How a nanobody sits on ribosomal protein uL18, and what its mutants teach

The target is the large ribosomal subunit protein uL18 from Verrucomicrobiota, possibly just one domain of it. Every structure and every effect on binding described here is predicted by computer, not measured. The binder is a nanobody, and its residues are numbered straight along the chain rather than by an antibody scheme.

Target sequence: MKLSKKKELSQKRRWRIRKKVNGTGDRPRVCVRFTNKNIHAQCIDDEKSHTLLGIATTHSDYKDILPNVGGAEKFGSAFGSKIKGAGVSSIVFDRAGRKYHGCVKAFADALRKEGLQF
Starting design: QVQLVESGGGLVQAGGSLRLSCAASGRTSSILETGWFRQAQGKEREFVATIIFRDGSTYYTNSVKGRFTISRDDATNTVYLQMNSLKPEDTAIYYCAAKDNREYNYPLDEEGYNYWGQGTQVTVSS

Predicted starting complex, target first:
Amino acid sequence: MKLSKKKELSQKRRWRIRKKVNGTGDRPRVCVRFTNKNIHAQCIDDEKSHTLLGIATTHSDYKDILPNVGGAEKFGSAFGSKIKGAGVSSIVFDRAGRKYHGCVKAFADALRKEGLQF
Amino acid sequence: QVQLVESGGGLVQAGGSLRLSCAASGRTSSILETGWFRQAQGKEREFVATIIFRDGSTYYTNSVKGRFTISRDDATNTVYLQMNSLKPEDTAIYYCAAKDNREYNYPLDEEGYNYWGQGTQVTVSS
């Protein structure tokens, strides 16, 4: 069964609307993605479409951090410190529909330990 | 090749105001963002404010919101930091910094800024 171009575009629009979690400059959205080999995190102002901060394990500073619960904790501490250092104290955490356990929970808990409110 | 020169620093009493200037020269048309960072004695350099040239968006660290205003004069290639209601904890060397590299588009991240001025001292006495 093949999807028509019109159906595909309509699905992308609905997906974008349902997944929109609004970060602002004062309370940006933090999202994290775990792949087989890497972790990526971003801090986003959705209102102005700016990515304010980001880190990834593909960068030399973070290359030794593994995408597991222990690595998620370390990565969350590093990103939380960076966010606080930029003068941000309150965020919206976006788990992108994933369950709040395992690596996502470890990352979020580490952000809270750094003093971020969410 | 971009050169940045800060001016406008000095000694001021608490509650006073200063206006910092960051004049850019060289290949200024490549600049995407200009911001201000500060470093107090014995502390790490921290983000203060930035202006994104594409859409004029501004961001401020929480401790200066409502007191500091960043602005840009495109005609003179100059970015300003108007500092009102100054407090002793605002005492620091203030650096302007600019970026021209789209791959490092993180306005709050010091690592994304690849041109830096020499710094100007701001001292707020009580």
């Amino acid at each position: 069964m093949k999807l028509s171009k019109k159906k595909e575009l309509s699905q992308k629009r609905r997906w974008r609307i349902r997944k929109k979690v609004n970060g602002t400059g004062d309370r940006p959205r933090v999202c994290v993605r775990f792949t087989n080999k890497n972790i990526h995190a971003q801090c986003i102002d959705d209102e102005k479409s700016h990515t304010l901060l980001g880190i990834a394990t593909t960068h030399s500073d973070y290359k030794d951090i593994l995408p597991n619960v222990g690595g998620a904790e370390k990565f969350g501490s590093a990103f939380g410190s960076k966010i606080k250092g930029a003068g941000v104290s309150s965020i919206v955490f976006d788990r992108a529909g994933r369950k709040y356990h395992g690596c996502v929970k470890a990352f979020a808990d580490a952000l809270r330990k750094e003093g971020l409110q969410f | 090749q971009v050169q940045l020169v800060e001016s406008g620093g000095g000694l001021v009493q608490a509650g006073g105001s200063l206006r910092l200037s960051c004049a850019a020269s060289g290949r200024t048309s490549s600049i995407l963002e200009t911001g201000w960072f500060r470093q107090a004695q014995g502390k790490e350099r921290e983000f203060v404010a930035t202006i994104i040239f594409r859409d004029g968006s501004t961001y401020y660290t929480n401790s200066v919101k409502g007191r500091f205003t960043i602005s840009r004069d495109d005609a003179t290639n100059t970015v300003y930091l108007q500092m009102n209601s100054l407090k002793p904890e605002d005492t620091a060397i203030y650096y302007c910094a600019a970026k021209d590299n789209r791959e490092y588009n993180y306005p709050l991240d010091e690592e994304g800024y690849n041109y830096w001025g020499q710094g100007t001292q701001v001292t707020v006495s009580s």

How does the starting design sit? Its CDR3 lies along the target strand that holds T51, L52, L53 and G54. Y106 packs against all four, P107 packs on L52, and L108 packs on L52, L53 and A86 while its backbone hydrogen-bonds the backbone of L52. Next door, D109 forms a salt bridge with the target's K82, whereas E111 sits near D61, a like charge. CDR2 covers H50: I52 packs on it, D55 hydrogen-bonds it, and Y59 reaches across G25, D45, H50 and L52, with a hydrogen bond to D45. Just past CDR2, the framework adds N62, which bonds G87 through its backbone and also hydrogen-bonds S89, and K65, which forms a salt bridge with D26. This is the first current lead.

1. Q: Characterise the predicted binding outcome of L108Y, a mutation in the middle of CDR3.
A: Impaired binding, by a plain margin, so L108 stays. The contacts do not explain it. Y108 keeps the backbone bond to L52 and the packing on L52, L53 and A86, and it adds V88. Elsewhere T61 gains a hydrogen bond to the backbone of A86, and N62 now packs on G87. The lesson is a sober one: a longer list of contacts does not guarantee a better predicted binder.

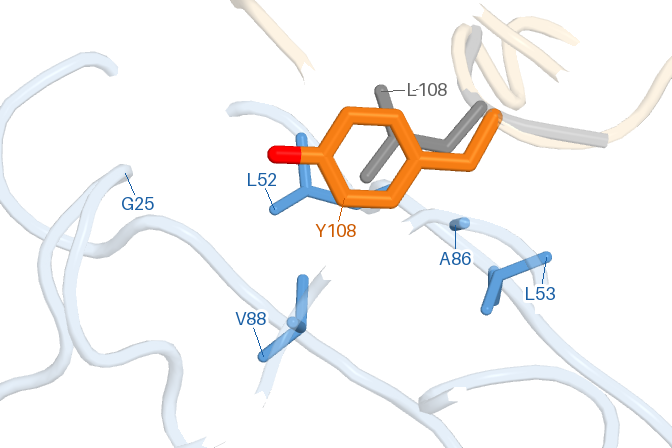
Close-up of L108Y, with the old side chain in gray, the new one in orange and target residues G25, L52, L53, A86 and V88 in blue. Dashes in these pictures mark polar contacts in a single prediction; only those that persist from model to model count as bonds in the text.

2. Q: Will R54S + L108F, one mutation in CDR2 and one in CDR3, let the binder engage the target more strongly?
A: No, far less strongly, according to the prediction, and the current lead is unchanged. In that lead R54 only grazes S49 and H50, while L108 is central, packing on L52, L53 and A86. The mutant yields no pose reliable enough to read, so its new contacts are unknown. Phenylalanine is greasy like leucine but bulkier, and a poor fit may be part of the trouble. With two mutations made together, neither can be blamed alone.

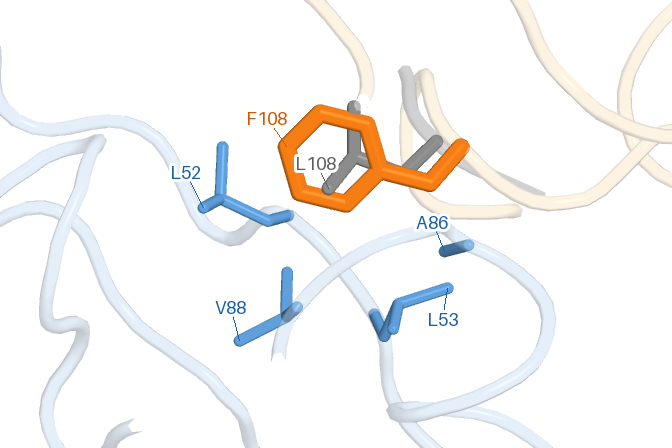
Close-up of L108F, with the variant laid onto the earlier design's pose, near target residues L52, L53, A86 and V88.

3. Q: Is the Y104G + E111L mutant, changed at two CDR3 positions, a stronger binder?
A: No, it's predicted to be a weaker binder, plainly so, and neither mutation is kept. Y104 has no steady contact with the target, and neither does G104. E111 sits near D61, negative beside negative, and L111 removes that clash without making a contact of its own. One might expect relief, and Y59 even gains packing on K48, yet the prediction goes the other way. The contacts do not say why, nor which mutation is responsible.

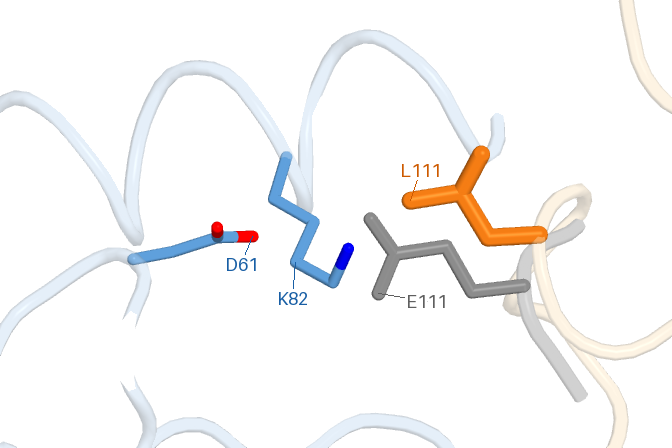
Close-up of E111L, with target residues D61 and K82.

4. Q: Pick the right word for the predicted binding of the D109T mutant, altered late in CDR3: stronger or weaker?
A: Weaker, by a plain margin, so D109 stays. In the current lead D109 forms a salt bridge with the target's K82. T109 still packs on K82 and also touches L53, but threonine carries no charge. The likely reason is the lost attraction between opposite charges, which the modest new packing does not seem to repay.

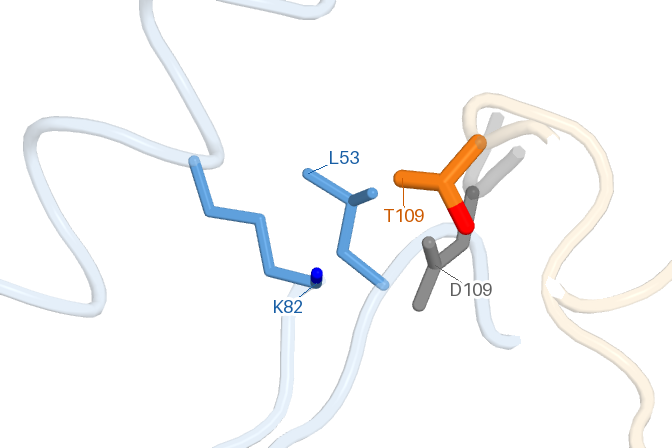
Close-up of D109T, with target residues L53 and K82.

5. Q: Claim: the N105L mutant, changed in CDR3, is predicted to be a better binder than the current lead. Agree or disagree?
A: Disagree; it's about equal, and N105 is kept. N105 merely brushes T51, and L105 has no steady contact at all. F47, a framework residue of the binder, picks up packing on A86, but the prediction hardly moves. A side chain with so little to do at the interface probably has little to lose when it is swapped.

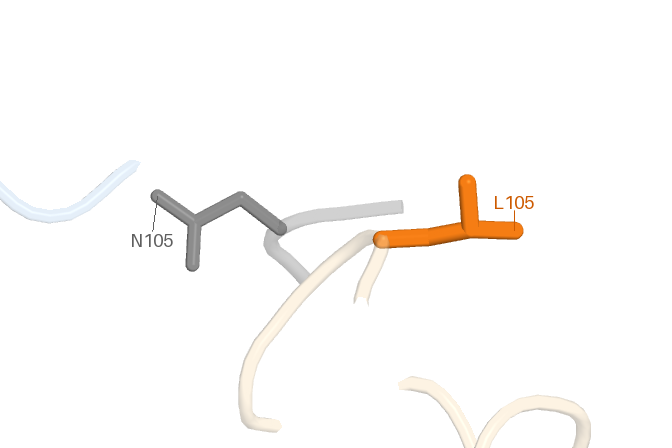
Close-up of N105L, where no target residue is close enough to be drawn.

6. Q: Characterise the predicted binding outcome of D55A + P107D, which pairs a CDR2 mutation with one in CDR3.
A: Badly impaired binding, and the current lead stands. Before the change, D55 hydrogen-bonds H50 and P107 packs on L52. Alanine cannot make that side-chain bond, and aspartate would bring a negative charge to a greasy leucine; either could hurt. No trustworthy pose comes out of the model, so the two effects remain tangled.

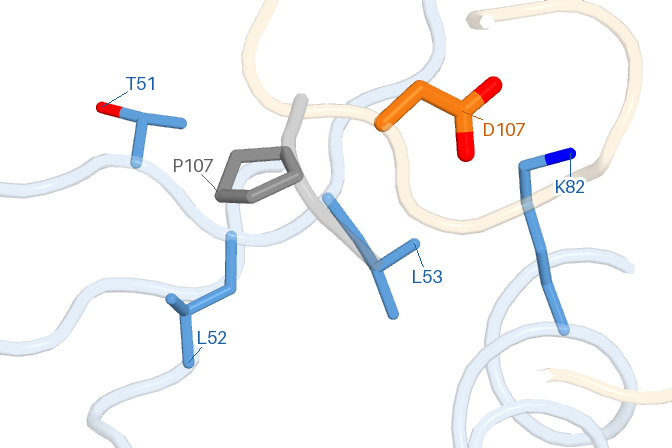
Close-up of P107D, with the variant laid onto the earlier design's pose, near target residues T51, L52, L53 and K82.

7. Q: Will Y106L, in CDR3, let the binder engage the target more strongly?
A: No, less strongly, the model predicts, and by a plain margin; Y106 remains. The tyrosine packs on T51, L52, L53 and G54. Leucine holds on to the first three and loses G54. Being smaller and lacking an aromatic ring, it probably covers this strand less fully, even though it is greasy enough to stay in place.

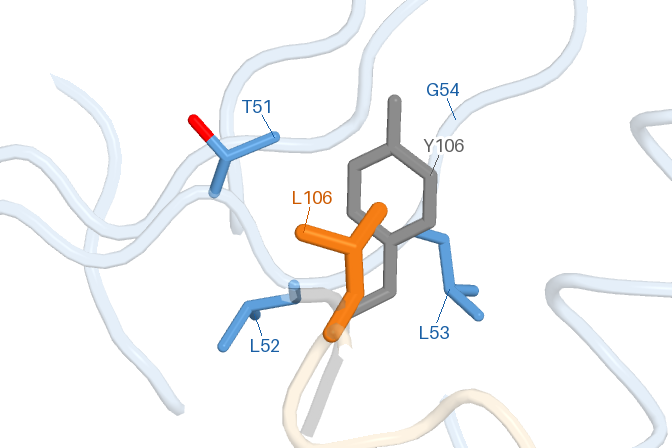
Close-up of Y106L, with target residues T51, L52, L53 and G54.

8. Q: Is the R54E + L108S mutant, changed in CDR2 and CDR3, a stronger binder?
A: No, it's predicted to be a much weaker binder, and both mutations are dropped. R54 only skims S49 and H50, but L108 packs on L52, L53 and A86. Serine is small and polar, so it is poorly suited to replace that greasy packing. R54E also reverses a charge, however, and with no dependable pose the blame cannot be divided.

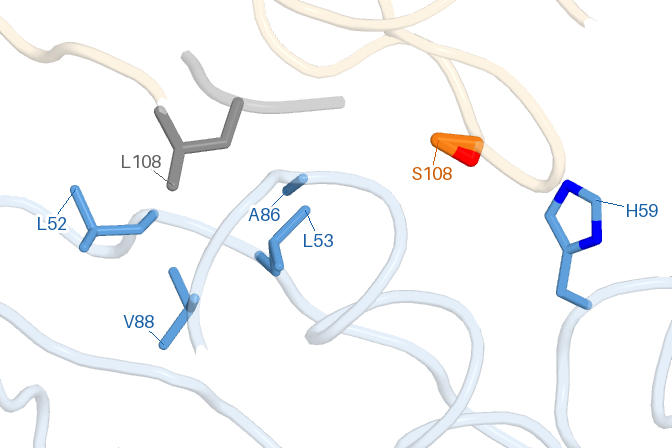
Close-up of L108S, with the variant laid onto the earlier design's pose, near target residues L52, L53, H59, A86 and V88.

9. Q: Pick the right word for the predicted binding of the Y106D + P107L mutant, with two neighbours in CDR3 changed: stronger or weaker?
A: Weaker, and by a large margin; the current lead keeps Y106 and P107. Those two pack side by side on the strand, Y106 over T51 to G54 and P107 on L52. Aspartate is small and charged, a poor stand-in for a broad aromatic ring on this surface. That is a likely cause, not a proven one, since P107L came along and the model gives no clear pose.

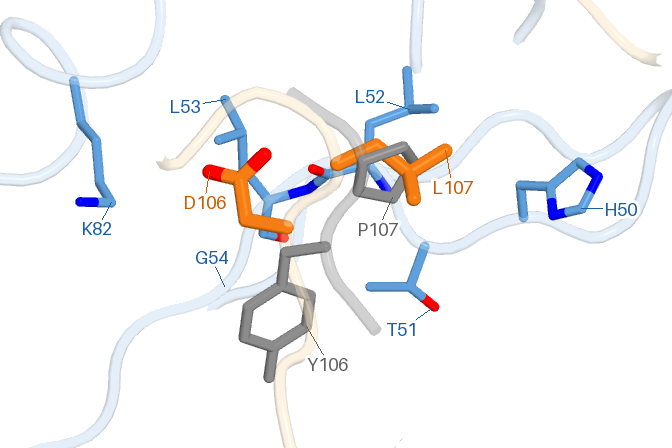
Close-up of Y106D + P107L, with the variant laid onto the earlier design's pose, near target residues H50, T51, L52, L53, G54 and K82.

10. Q: Claim: the I52V + Y106H mutant, changed in CDR2 and CDR3, is predicted to be a better binder than the current lead. Agree or disagree?
A: Disagree; it binds far worse in the prediction, and neither mutation is adopted. I52 packs on H50, and valine is only slightly smaller. Histidine is the bigger departure: it has a ring, but a smaller and more polar one than the tyrosine that packs along T51 to G54. That may matter more, but the pair was never split, and the modelled pose is too uncertain to settle it.

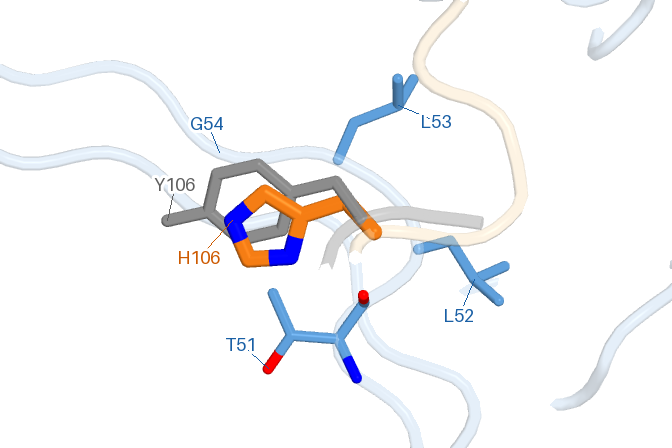
Close-up of Y106H, with target residues T51, L52, L53 and G54.

11. Q: Characterise the predicted binding outcome of Y104N, in CDR3.
A: Improved binding, by a plain margin, so N104 is carried forward in a new current lead. The contacts offer no explanation. Y104 has no steady contact with the target, N104 has none either, and nothing else at the interface is seen to change. An effect on the loop itself is conceivable, but nothing here shows one.

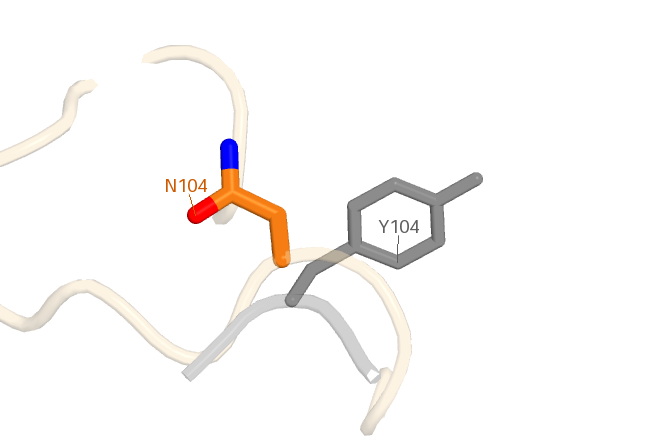
Close-up of Y104N, where no target residue is close enough to be drawn.

12. Q: Will E33Y + L108Y, a CDR1 mutation joined to a CDR3 one, let the binder engage the target more strongly?
A: Yes, more strongly, in the prediction and by a plain margin; both join N104 in the current lead. Position 33 touches nothing on the target before or after. Y108 keeps the contacts of L108, adds V88, and its side chain now hydrogen-bonds the backbone of G25, which a leucine side chain cannot do. T61 also bonds the backbone of A86, and K65 packs on D26. L108Y alone did worse in the first design, so the gain may depend on E33Y, on N104, or on both.

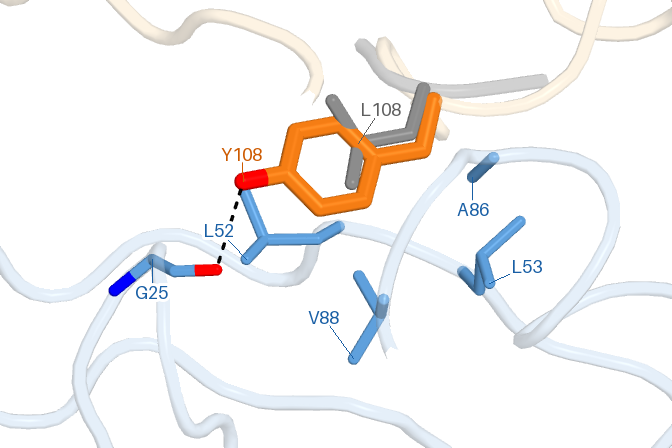
Close-up of L108Y, with target residues G25, L52, L53, A86 and V88.

13. Q: Is the Y108H mutant, changed in CDR3, a stronger binder?
A: No, it's predicted to be a far weaker binder, and Y108 stays. H108 keeps the backbone bond to L52 and the packing on L52, L53 and A86, but loses V88 and the side-chain bond to G25's backbone. T61's bond to A86 and K65's packing on D26 vanish too, while F47 gains A86. Histidine's smaller, more polar ring is probably a poorer filler for this greasy spot.

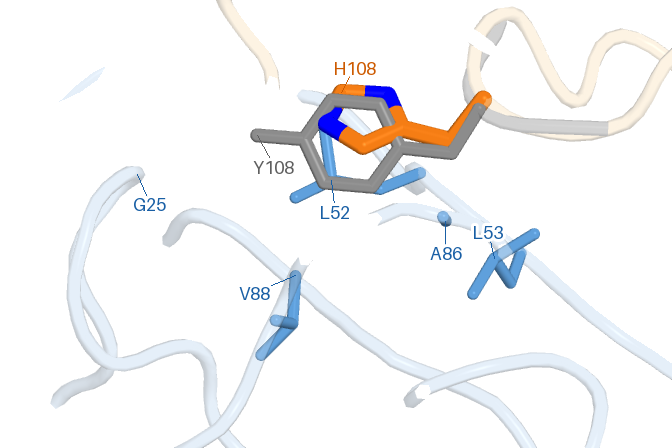
Close-up of Y108H, with target residues G25, L52, L53, A86 and V88.

14. Q: Pick the right word for the predicted binding of the G56D mutant, changed in CDR2: stronger or weaker?
A: Neither; about equal, so G56 is kept. Neither the glycine nor the aspartate has a steady contact with the target. The new negative charge apparently finds no partner there, which would fit the flat result.

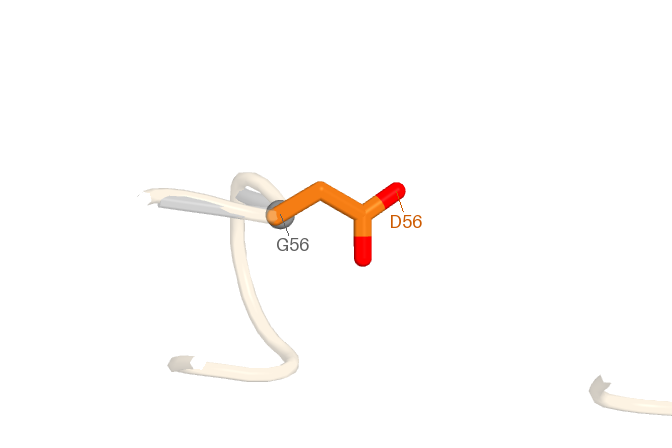
Close-up of G56D, where no target residue is close enough to be drawn.

15. Q: Claim: the P107G + Y108F mutant, with two adjacent CDR3 mutations, is predicted to be a better binder than the current lead. Agree or disagree?
A: Disagree; it binds far worse in the prediction, and the lead is untouched. G107 only grazes the strand where P107 packed on L52. F108 keeps the backbone bond to L52 but packs on L52 alone, and without a hydroxyl it cannot keep the bond to G25's backbone. The damage spreads: S57 loses its hydrogen bond to H50, K65 its packing on D26, and Y106 its packing on L52. How much each mutation contributes is unknown.

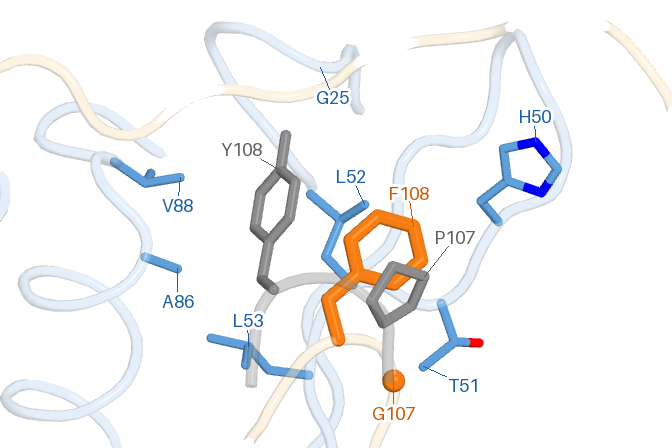
Close-up of P107G + Y108F, with target residues G25, H50, T51, L52, L53, A86 and V88.

16. Q: Characterise the predicted binding outcome of Y108R, in CDR3.
A: Severely impaired binding, so Y108 stays. Yet R108 keeps every contact of the tyrosine and adds a side-chain bond to the backbone of A86. F47 gains A86 and D109 packs on K82, while T61 loses its bond to A86 and K65 its packing on D26. The contact list alone would not predict so large a drop. One plausible cost is placing a positive charge among greasy L52, L53, A86 and V88.

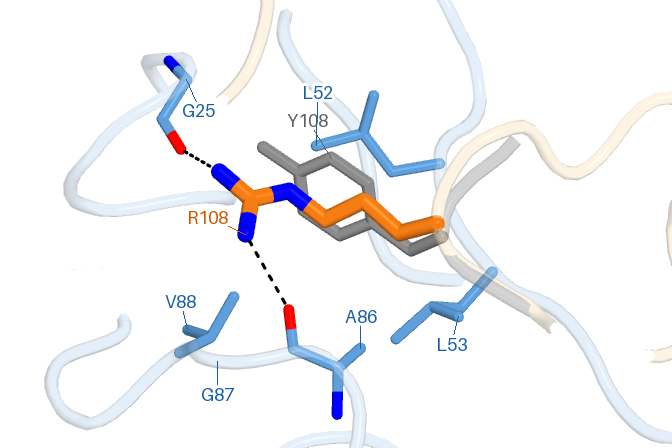
Close-up of Y108R, with target residues G25, L52, L53, A86, G87 and V88.

17. Q: Will Y106Q, in CDR3, let the binder engage the target more strongly?
A: No, far less strongly, by the model's prediction, and Y106 is retained. The tyrosine packs on T51, L52, L53 and G54. Glutamine is polar and has no ring, so it probably cannot replace that broad packing. No settled pose emerges to show what it does instead.

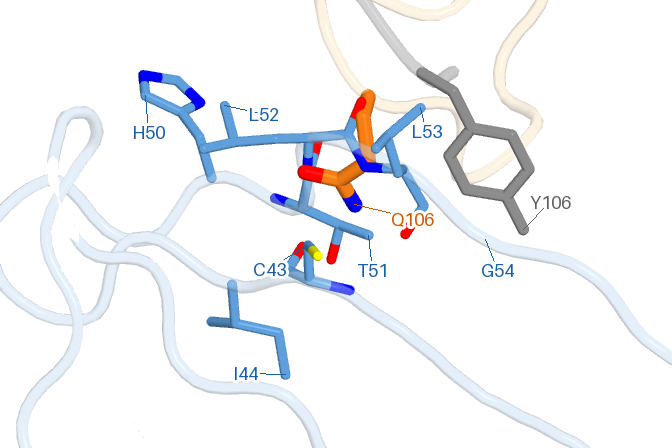
Close-up of Y106Q, with the variant laid onto the earlier design's pose, near target residues C43, I44, H50, T51, L52, L53 and G54.

18. Q: Is the D109G mutant, changed in CDR3, a stronger binder?
A: No, it's predicted to be a much weaker binder, and D109 stays. D109 packs on L53 and forms the salt bridge with K82. Glycine has no side chain with which to do either, which likely accounts for much of the loss, although the model offers no firm pose to check.

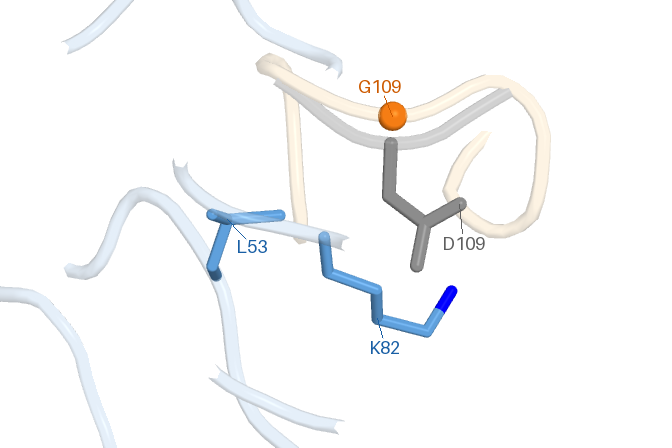
Close-up of D109G, with the variant laid onto the earlier design's pose, near target residues L53 and K82.

The best design overall is therefore the lead from trial 12, which carries Y104N, E33Y and L108Y together and is predicted to bind better than the starting design.

Final design: QVQLVESGGGLVQAGGSLRLSCAASGRTSSILYTGWFRQAQGKEREFVATIIFRDGSTYYTNSVKGRFTISRDDATNTVYLQMNSLKPEDTAIYYCAAKDNRENNYPYDEEGYNYWGQGTQVTVSS

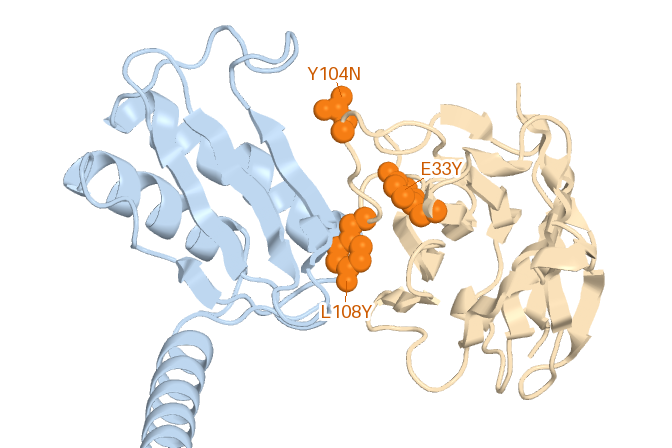
The whole final complex, with the target in pale blue, the binder in pale orange and the side chains that differ from the start as orange spheres.

So what does this target want from a binder? The predictions favor a CDR3 that lies along T51 to G54 with a broad aromatic at position 106: leucine there is worse, glutamine far worse, and aspartate and histidine fail in company with other mutations. At 108 they favor tyrosine, which can pack on L52, L53, A86 and V88 and also bond the backbone of G25, but only in the setting of N104 and Y33, since it did worse alone in the first design. Histidine and arginine are best avoided there; serine and phenylalanine also fare badly, though never tested alone. At 109, keep the acid that pairs with K82, because threonine and glycine both lose ground. Proline at 107 looks worth keeping, with the doubt that each replacement came with a second mutation. The same doubt covers I52 and D55, which both meet H50.

Positions 105 and 56 look tolerant of the one change each received. N104 helps for reasons the contacts do not reveal, and E111, near D61, remains an open question. Above all, do not judge a mutant by counting its contacts: Y108R keeps all of the tyrosine's and is still predicted to be far worse.